Engineer: The target is an HTH merR-type domain-containing protein from Rhodobacterales: MSKHPPITAERFDQTFMATEKLWGLEAIAAACGVSVQTVRRWHRQGLAPITKPDGKRFFAFRSEIINWLKGN

The starting nanobody, numbered sequentially: QVQLVESGGGLVQAGGSLRLSCAASGSISNVFFAGWYRQAPGKERELVAAILRSGGTIYADSVKGRFTISRDNAKNTVYLQMNSLKPEDTAVYYCNFVRILRTPSDTDNNNYWGKGTPVTVSS

The two are predicted to dock like this:
């Protein structure tokens, strides 16, 4: 087994074209395939790895929120 | 009541180093975001560095390359190594933990702040 996953064409496109740091409701919503209203609700309820580090903009790490969506 | 306690601040000469620590007084489950903020007199509080449960990090541009955030998950403690300090880094430094709740609740606290530790960098 490889000690690190091989890069595939699909993974390369998603990894190199997508930023890991998601600033703002629009970016988070697009990454998750949901509405901005859903992202706002997730944050309000405290159930998702979403925070406002500057007190203004919503923030999530793409890998963290995708992992959370998978039930991890 | 769980509280965050910062330590390691103080007075240091420009070019020097300090290591800040932040520890919880009790157990906090499901912390996904741990961060250091700073506030100089008359300024807004600003994010300095943060570390996520995955190990991913965020740094303010003004500290990138000089500050390193790290985490000891076993002790639920976060550290900020501050090297090549400048007078502009003078501020009160606060730590922040944010956790994920298991169920919706408006009575549970998911956001924890420390009282702050002052850092003064003299020229």
């Amino acid at each position: 087994m490889s000690k690190h996953p091989p890069i595939t064409a699909e993974r390369f496109d998603q990894t190199f074209m997508a930023t890991e740091k998601l600033w703002g409701l629009e970016a988070i919503a697009a990454a998750c395939g949901v509405s901005v209203q859903t992202v706002r609700r997730w944050h309000r309820q405290g159930l998702a790895p979403i925070t406002k580090p500057d007190g203004k903009r919503f923030f999530a790490f793409r890998s963290e929120i995708i992992n959370w969506l998978k039930g991890n | 009541q769980v509280q965050l306690v910062e330590s390691g601040g103080g007075l240091v000469q420009a070019g020097g180093s300090l290591r800040l620590s932040c520890a919880a007084s009790g157990s906090i489950s499901n912390v996904f975001f741990a961060g250091w903020y700073r506030q100089a007199p008359g300024k807004e509080r600003e994010l300095v560095a943060a570390i996520l449960r995955s190990g991913g990090t965020i740094y303010a541009d003004s500290v990138k390359g000089r500050f390193t955030i790290s985490r000891d998950n076993a002790k639920n403690t976060v550290y900020l190594q501050m090297n090549s300090l400048k007078p502009e880094d003078t501020a009160v430094y606060y730590c922040n933990f944010v956790r994920i709740l298991r169920t919706p609740s408006d009575t549970d606290n998911n956001n924890y702040w420390g009282k702050g530790t002052p850092v003064t960098v003299s020229s």

Analyst: All structures and binding effects here are model predictions, so experiments might show otherwise.

Engineer: How does Gly56→Thr, in the binder's CDR2, change binding?

Analyst: It erodes predicted binding. Gly56 only grazes the target's Phe61, and with threonine no reliable pose emerges. A branched side chain may not fit this loop as it stands. The starting design remains the baseline.

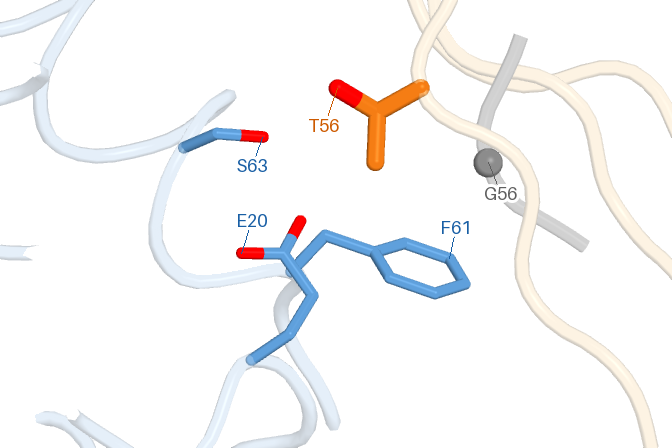
Gly56→Thr near the target's Glu20, Phe61 and Ser63, with the old side chain gray, the new one orange and target residues blue. These views use one predicted model apiece and draw its polar contacts as dashes; the text goes by what most predictions agree on, which may be fewer bonds.

Engineer: Does the CDR3 mutant Arg99→Tyr/Leu101→Ile bind more tightly or more loosely than the baseline?

Analyst: More loosely, by prediction. Arg99 just brushes the target's Gly46, while Leu101 rests against it and forms a backbone-to-backbone hydrogen bond with it. The mutant's placement is uncertain, and either mutation could be responsible.

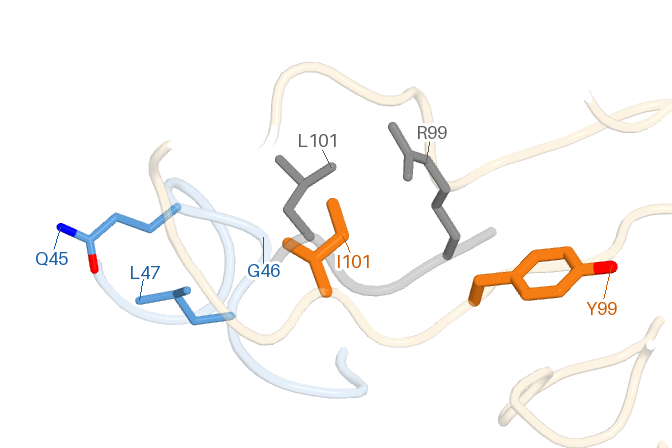
Arg99→Tyr/Leu101→Ile beside the target's Gln45, Gly46 and Leu47.

Engineer: Would Ile100→Gly, also in CDR3, bind weaker or stronger?

Analyst: Weaker, the model suggests. Ile100 lies against the target's Leu47, Ala48 and Pro49, a nonpolar stretch of loop. Glycine has no side chain to cover it and makes the backbone more flexible, which may explain why no dependable pose is found.

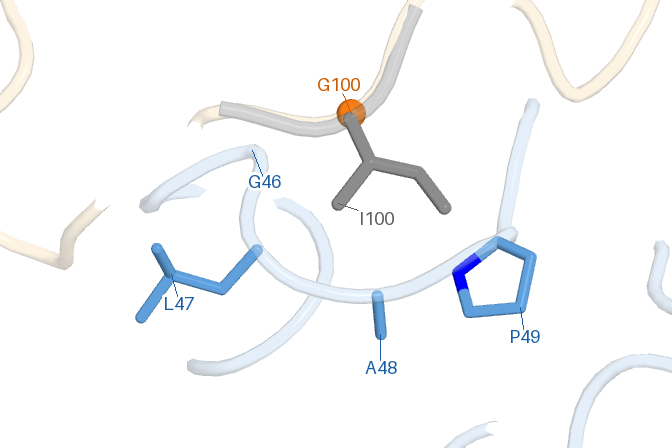
Ile100→Gly, laid onto the earlier design's pose, with the target's Gly46, Leu47, Ala48 and Pro49.

Engineer: What does Arg53→Ser/Leu101→Arg do to binding?

Analyst: It strengthens predicted binding, and this mutant becomes the baseline. In CDR2, Ser53 replaces a salt bridge to the target's Glu64 with a hydrogen bond, keeping the backbone bond to that residue. Arg101 preserves leucine's contacts with the target's Gly46 and adds a hydrogen bond to the Gln45 backbone, although the binder's Pro104 leaves the target's Leu47. Arginine's long, polar reach may help, but the credit cannot be divided.

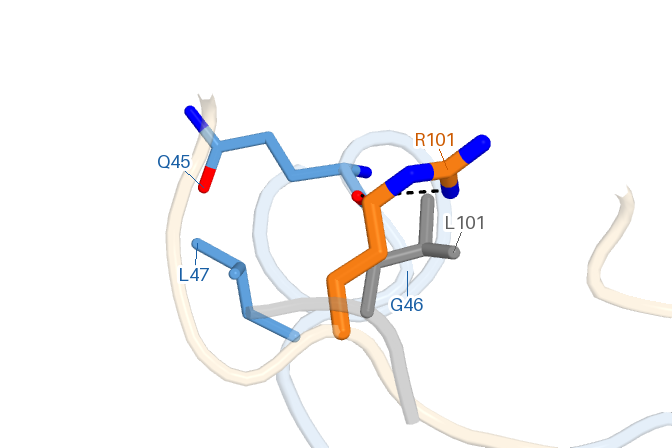
Leu101→Arg beside the target's Gln45, Gly46 and Leu47.

Engineer: Does Phe32→Met/Ile100→Phe retain, exceed or fall short of the new baseline's binding?

Analyst: It falls far short in the prediction, with no trustworthy pose. Phe32, in CDR1, covers the target's Pro49, Ile50 and Thr51, continuing along the loop that Ile100 touches. Losing one ring and adding another may spoil the fit to that surface.

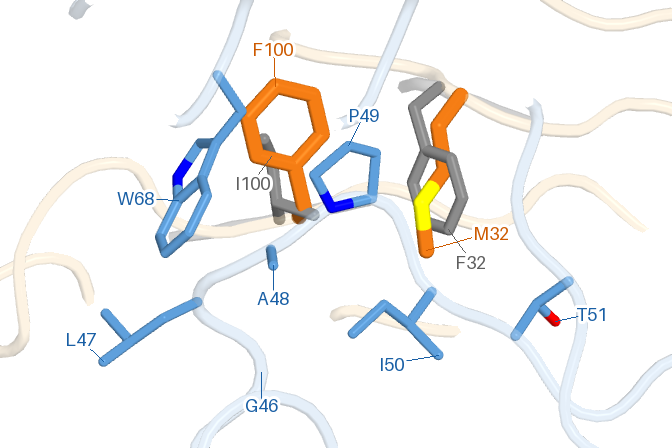
Phe32→Met/Ile100→Phe with the target's loop from Gly46 to Thr51, and Trp68.

Engineer: How is binding changed by Phe32→Gln/Ser53→Ile?

Analyst: Predicted binding erodes sharply, and the pose becomes uncertain. Glutamine puts a polar amide where a ring met the target's Pro49 and Ile50, and isoleucine lacks the hydroxyl that bonded to its Glu64. Either loss could matter.

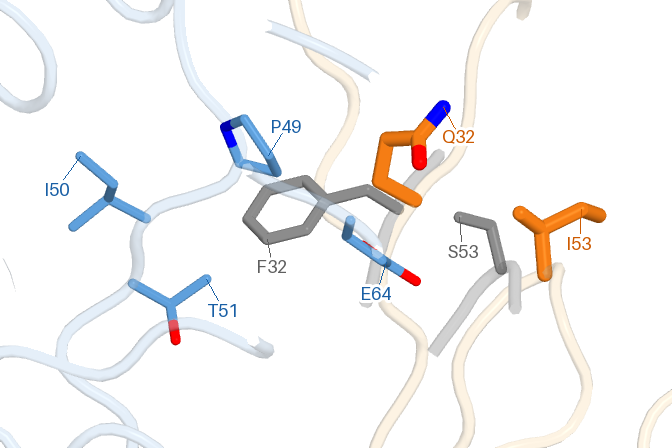
Phe32→Gln/Ser53→Ile with the target's Pro49, Ile50, Thr51 and Glu64.

Engineer: Is Ser53→Asn/Val98→Pro a tighter or looser binder than the baseline?

Analyst: Much looser, as modelled, and without a clear placement. Asparagine can donate hydrogen bonds but may not match serine's geometry at the target's Glu64. Val98 hardly reaches the target's Thr51, yet proline there could distort the base of CDR3.

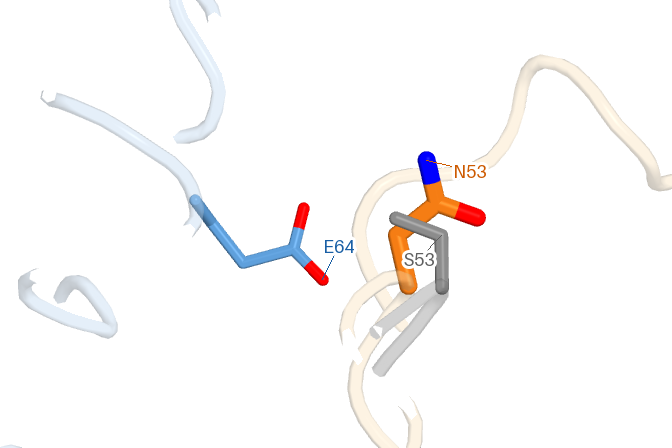
Ser53→Asn, laid onto the earlier design's pose, with the target's Glu64.

Engineer: Would Gly56→Ser come out weaker or stronger?

Analyst: Much weaker, the prediction says. Even this small side chain leaves the baseline without a reliable pose. Glycine's faint contact with the target's Phe61 does not explain so large an effect.

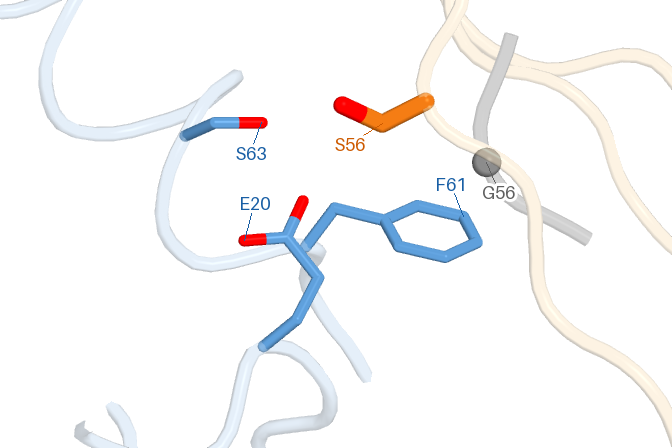
Gly56→Ser near the target's Glu20, Phe61 and Ser63.

Engineer: What happens to binding with Leu52→Ile/Arg101→Phe?

Analyst: It weakens in the model, and the pose is unresolved. Leu52, in CDR2, sits against the target's Phe59, Phe61 and Glu64, where isoleucine would branch closer to the backbone. Phenylalanine cannot make arginine's side-chain bond to the target's Gln45 backbone. Both are possible causes.

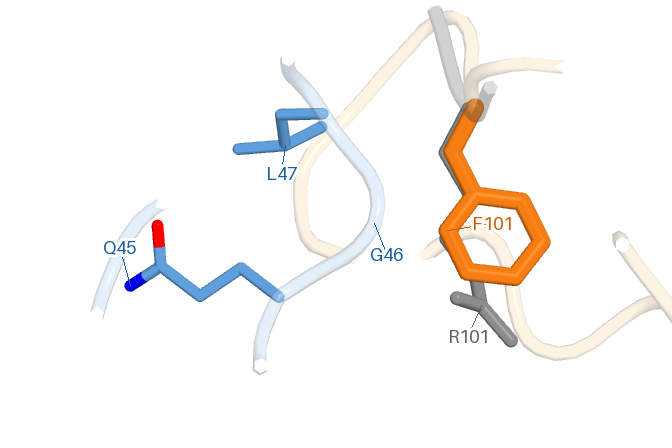
Arg101→Phe beside the target's Gln45, Gly46 and Leu47.

Engineer: Does Ile58→Phe, in CDR2, match, exceed or fall short of the baseline?

Analyst: It is predicted to fall far short. Ile58 nestles against Phe59 and Phe61 on a target strand. Phenylalanine is hydrophobic too, but gives no credible pose, so its larger, rigid ring probably does not fit there.

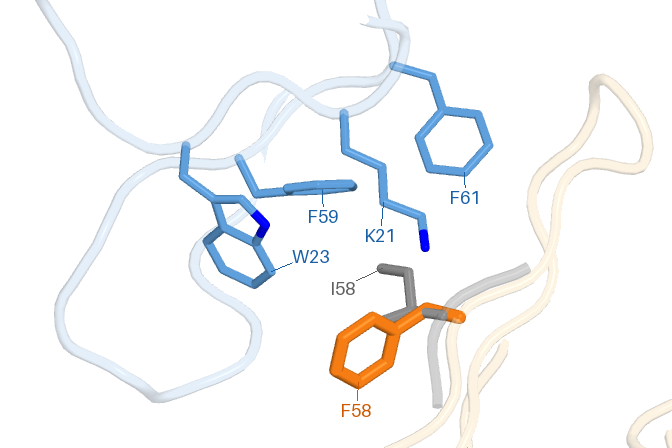
Ile58→Phe, laid onto the earlier design's pose, with the target's Lys21, Trp23, Phe59 and Phe61.

Engineer: How does Phe32→Leu/Ser53→Asp affect binding?

Analyst: It badly erodes computed binding, leaving the placement in doubt. Leucine stays nonpolar but offers the target's Pro49 to Thr51 no flat ring. Aspartate brings a negative charge to where serine bonded to the target's Glu64, so repulsion is plausible.

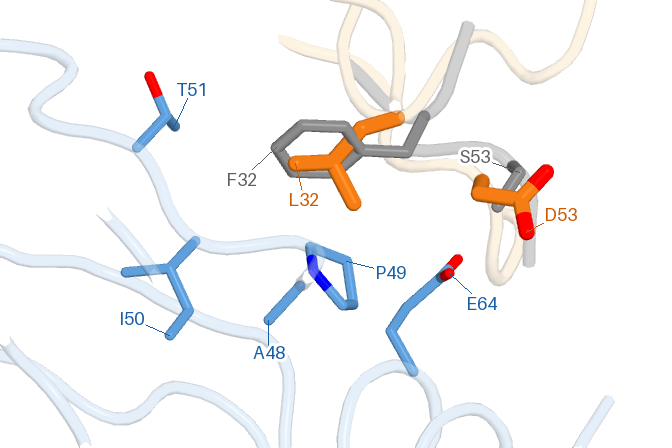
Phe32→Leu/Ser53→Asp, laid onto the earlier design's pose, with the target's Ala48 to Thr51 and Glu64.

Engineer: Does Phe32→Tyr/Thr57→Val bind more tightly or more loosely?

Analyst: Far more loosely, by prediction, with no settled pose. Tyrosine keeps the ring that meets the target's Pro49 to Thr51, but adds a hydroxyl to accommodate. Thr57, in CDR2, bonds to the target's Lys21 through its backbone, which valine could also do. The contacts offer no clear explanation.

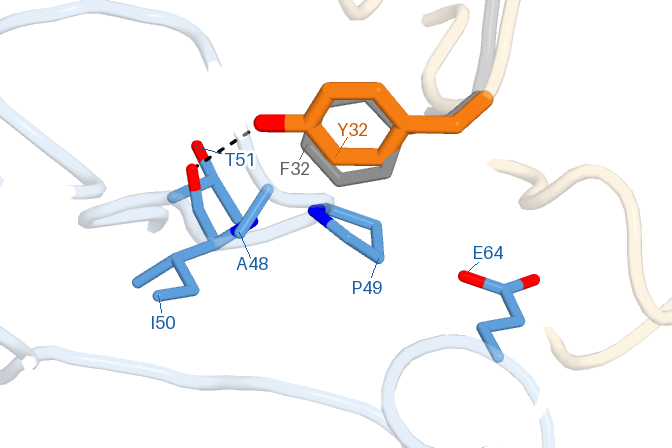
Phe32→Tyr with the target's Ala48 to Thr51 and Glu64.

Engineer: Would Phe32→Lys/Leu52→Ile be weaker or stronger than the baseline?

Analyst: Much weaker, the model suggests, and it cannot place the mutant reliably. Lysine brings a charge to the largely nonpolar patch around the target's Pro49 and Ile50, while isoleucine reshapes the contact with its Phe59, Phe61 and Glu64. Their effects cannot be separated.

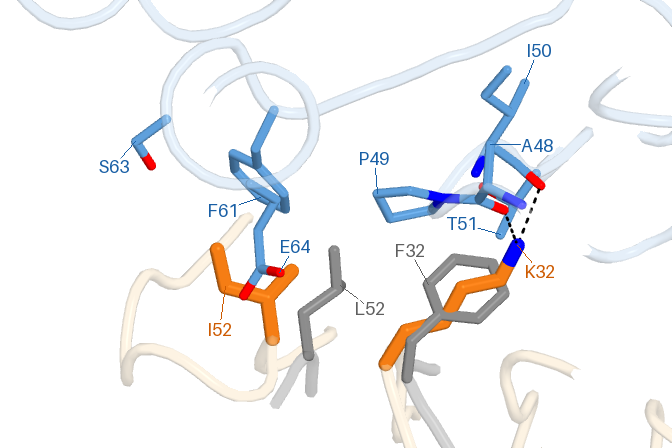
Phe32→Lys/Leu52→Ile with the target's Ala48 to Thr51, Phe61, Ser63 and Glu64.

Engineer: What does Phe33→Trp/Leu52→Ser do to binding?

Analyst: It greatly strengthens predicted binding, making this the baseline. In CDR1, Trp33 keeps phenylalanine's contacts with the target's Thr51 and Pro53 and extends to Phe59. Ser52 still touches the target's Phe61 but gives up Phe59 and Glu64. The smaller residue may make room for the larger ring, though neither mutation appears alone. The gain comes even though the binder's Ser54 loses its side-chain bond and packing with Glu64, and Arg101 its packing against Gly46.

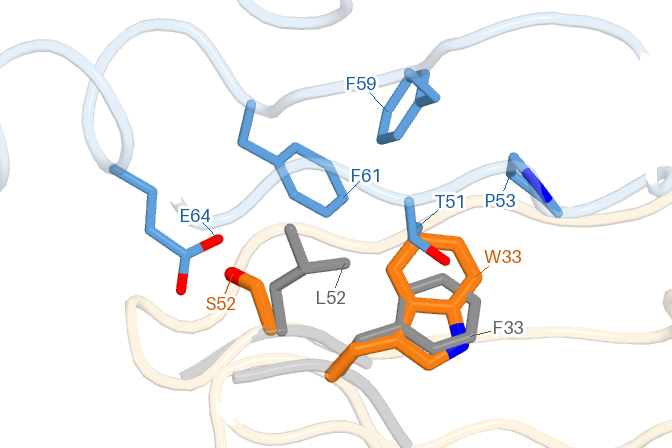
Phe33→Trp/Leu52→Ser with the target's Thr51, Pro53, Phe59, Phe61 and Glu64.

Engineer: Does Gly56→Ile/Arg101→Pro retain, exceed or fall short of that binding?

Analyst: It falls far short, as computed. Ile56 gains packing against the target's Glu20 and Phe61, and the binder's Ile100 now meets the target's Trp68. But Pro101 only skims the target's Gly46 and Leu47, and the backbone bond to Gly46 disappears. Proline has no amide hydrogen and constrains the loop, making it a likely contributor, though Ile56 may share the blame.

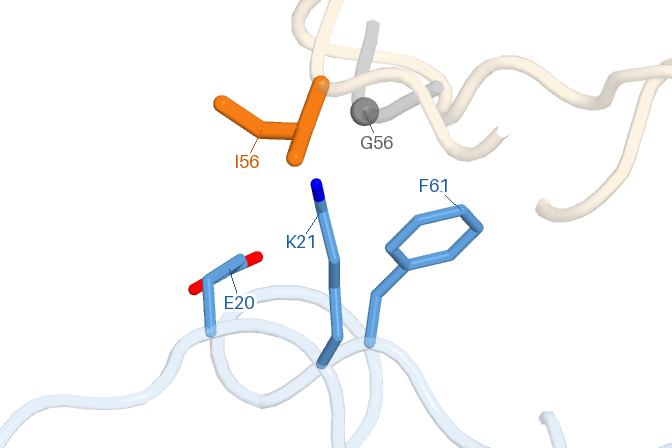
Gly56→Ile with the target's Glu20, Lys21 and Phe61.

Engineer: How does Arg101→Trp alone change binding?

Analyst: It erodes predicted binding, although tryptophan keeps the backbone bond to the target's Gly46 and adds packing against it. The contacts do not account for the drop. This site may suit a flexible, charged side chain better than a bulky ring.

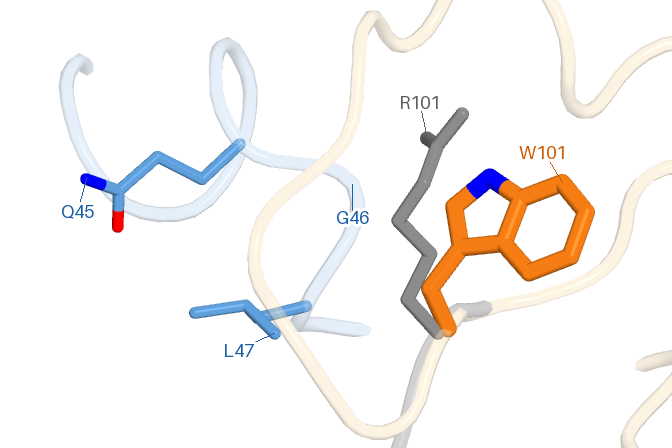
Arg101→Trp beside the target's Gln45, Gly46 and Leu47.

Engineer: On the baseline carrying Trp33 and Ser52, does Gly56→Ser bind more tightly or more loosely?

Analyst: More tightly, by prediction, so it is kept. Where glycine only grazed the target's Phe61, Ser56 rests against Phe61 and Glu20 and hydrogen-bonds to Glu20 and Ser63. The binder does lose hydrogen bonds from framework Tyr37 to the target's Pro53 backbone and from Thr57 to its Lys21. The same mutation was very damaging earlier, so Phe33→Trp/Leu52→Ser presumably lets CDR2 sit in a way that accommodates the hydroxyl.

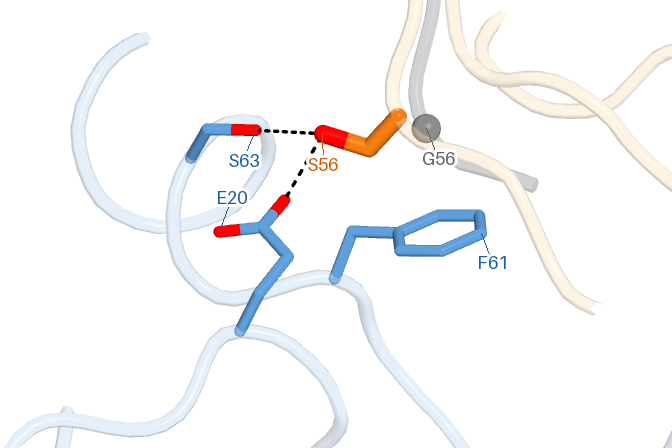
Gly56→Ser with the target's Glu20, Phe61 and Ser63.

Engineer: Which design is best overall?

Analyst: The one with Phe33→Trp/Leu52→Ser/Arg53→Ser/Gly56→Ser/Leu101→Arg, which has a confidently modelled interface and is predicted to bind far better than the start: QVQLVESGGGLVQAGGSLRLSCAASGSISNVFWAGWYRQAPGKERELVAAISSSGSTIYADSVKGRFTISRDNAKNTVYLQMNSLKPEDTAVYYCNFVRIRRTPSDTDNNNYWGKGTPVTVSS

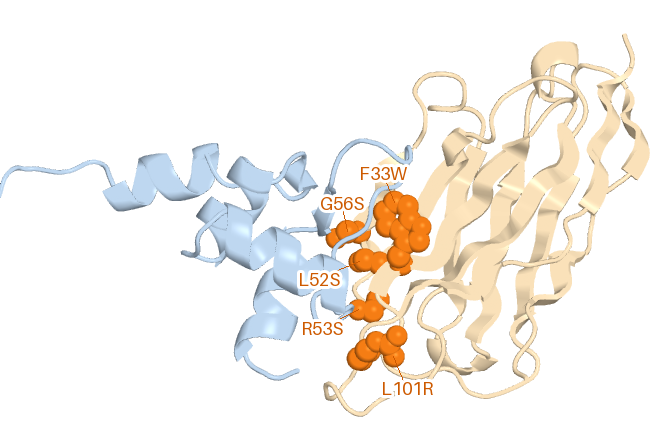
The final complex, with the target pale blue, the binder pale orange and side chains that differ from the start as orange spheres.

Engineer: What does this target want from a binder?

Analyst: The predictions favor well-fitted hydrophobic side chains along its loop and strands. The binder's Ile100 covers the target's Leu47 to Pro49, and Phe32 covers Pro49 to Thr51. Trp33, paired with a small Ser52, spans the target's Thr51, Pro53, Phe59 and Phe61, while Ile58 meets its Lys21, Trp23, Phe59 and Phe61.

At the polar patch they favor small hydrogen-bonding residues: the binder's Ser52, Ser53, Ser54 and Ser56 together engage the target's Glu20, Ser63 and Glu64. In CDR3 they favor Arg101, bonding to the backbone of the target's Gln45 and Gly46.

They disfavor glycine at binder position 100, phenylalanine at 58 and tryptophan at 101. Replacing Phe32 or Ser53, or putting proline in CDR3, also looks risky, though that evidence comes only from double mutants. Position 56 depends on its surroundings: serine there is favored only with Trp33 and Ser52 in place.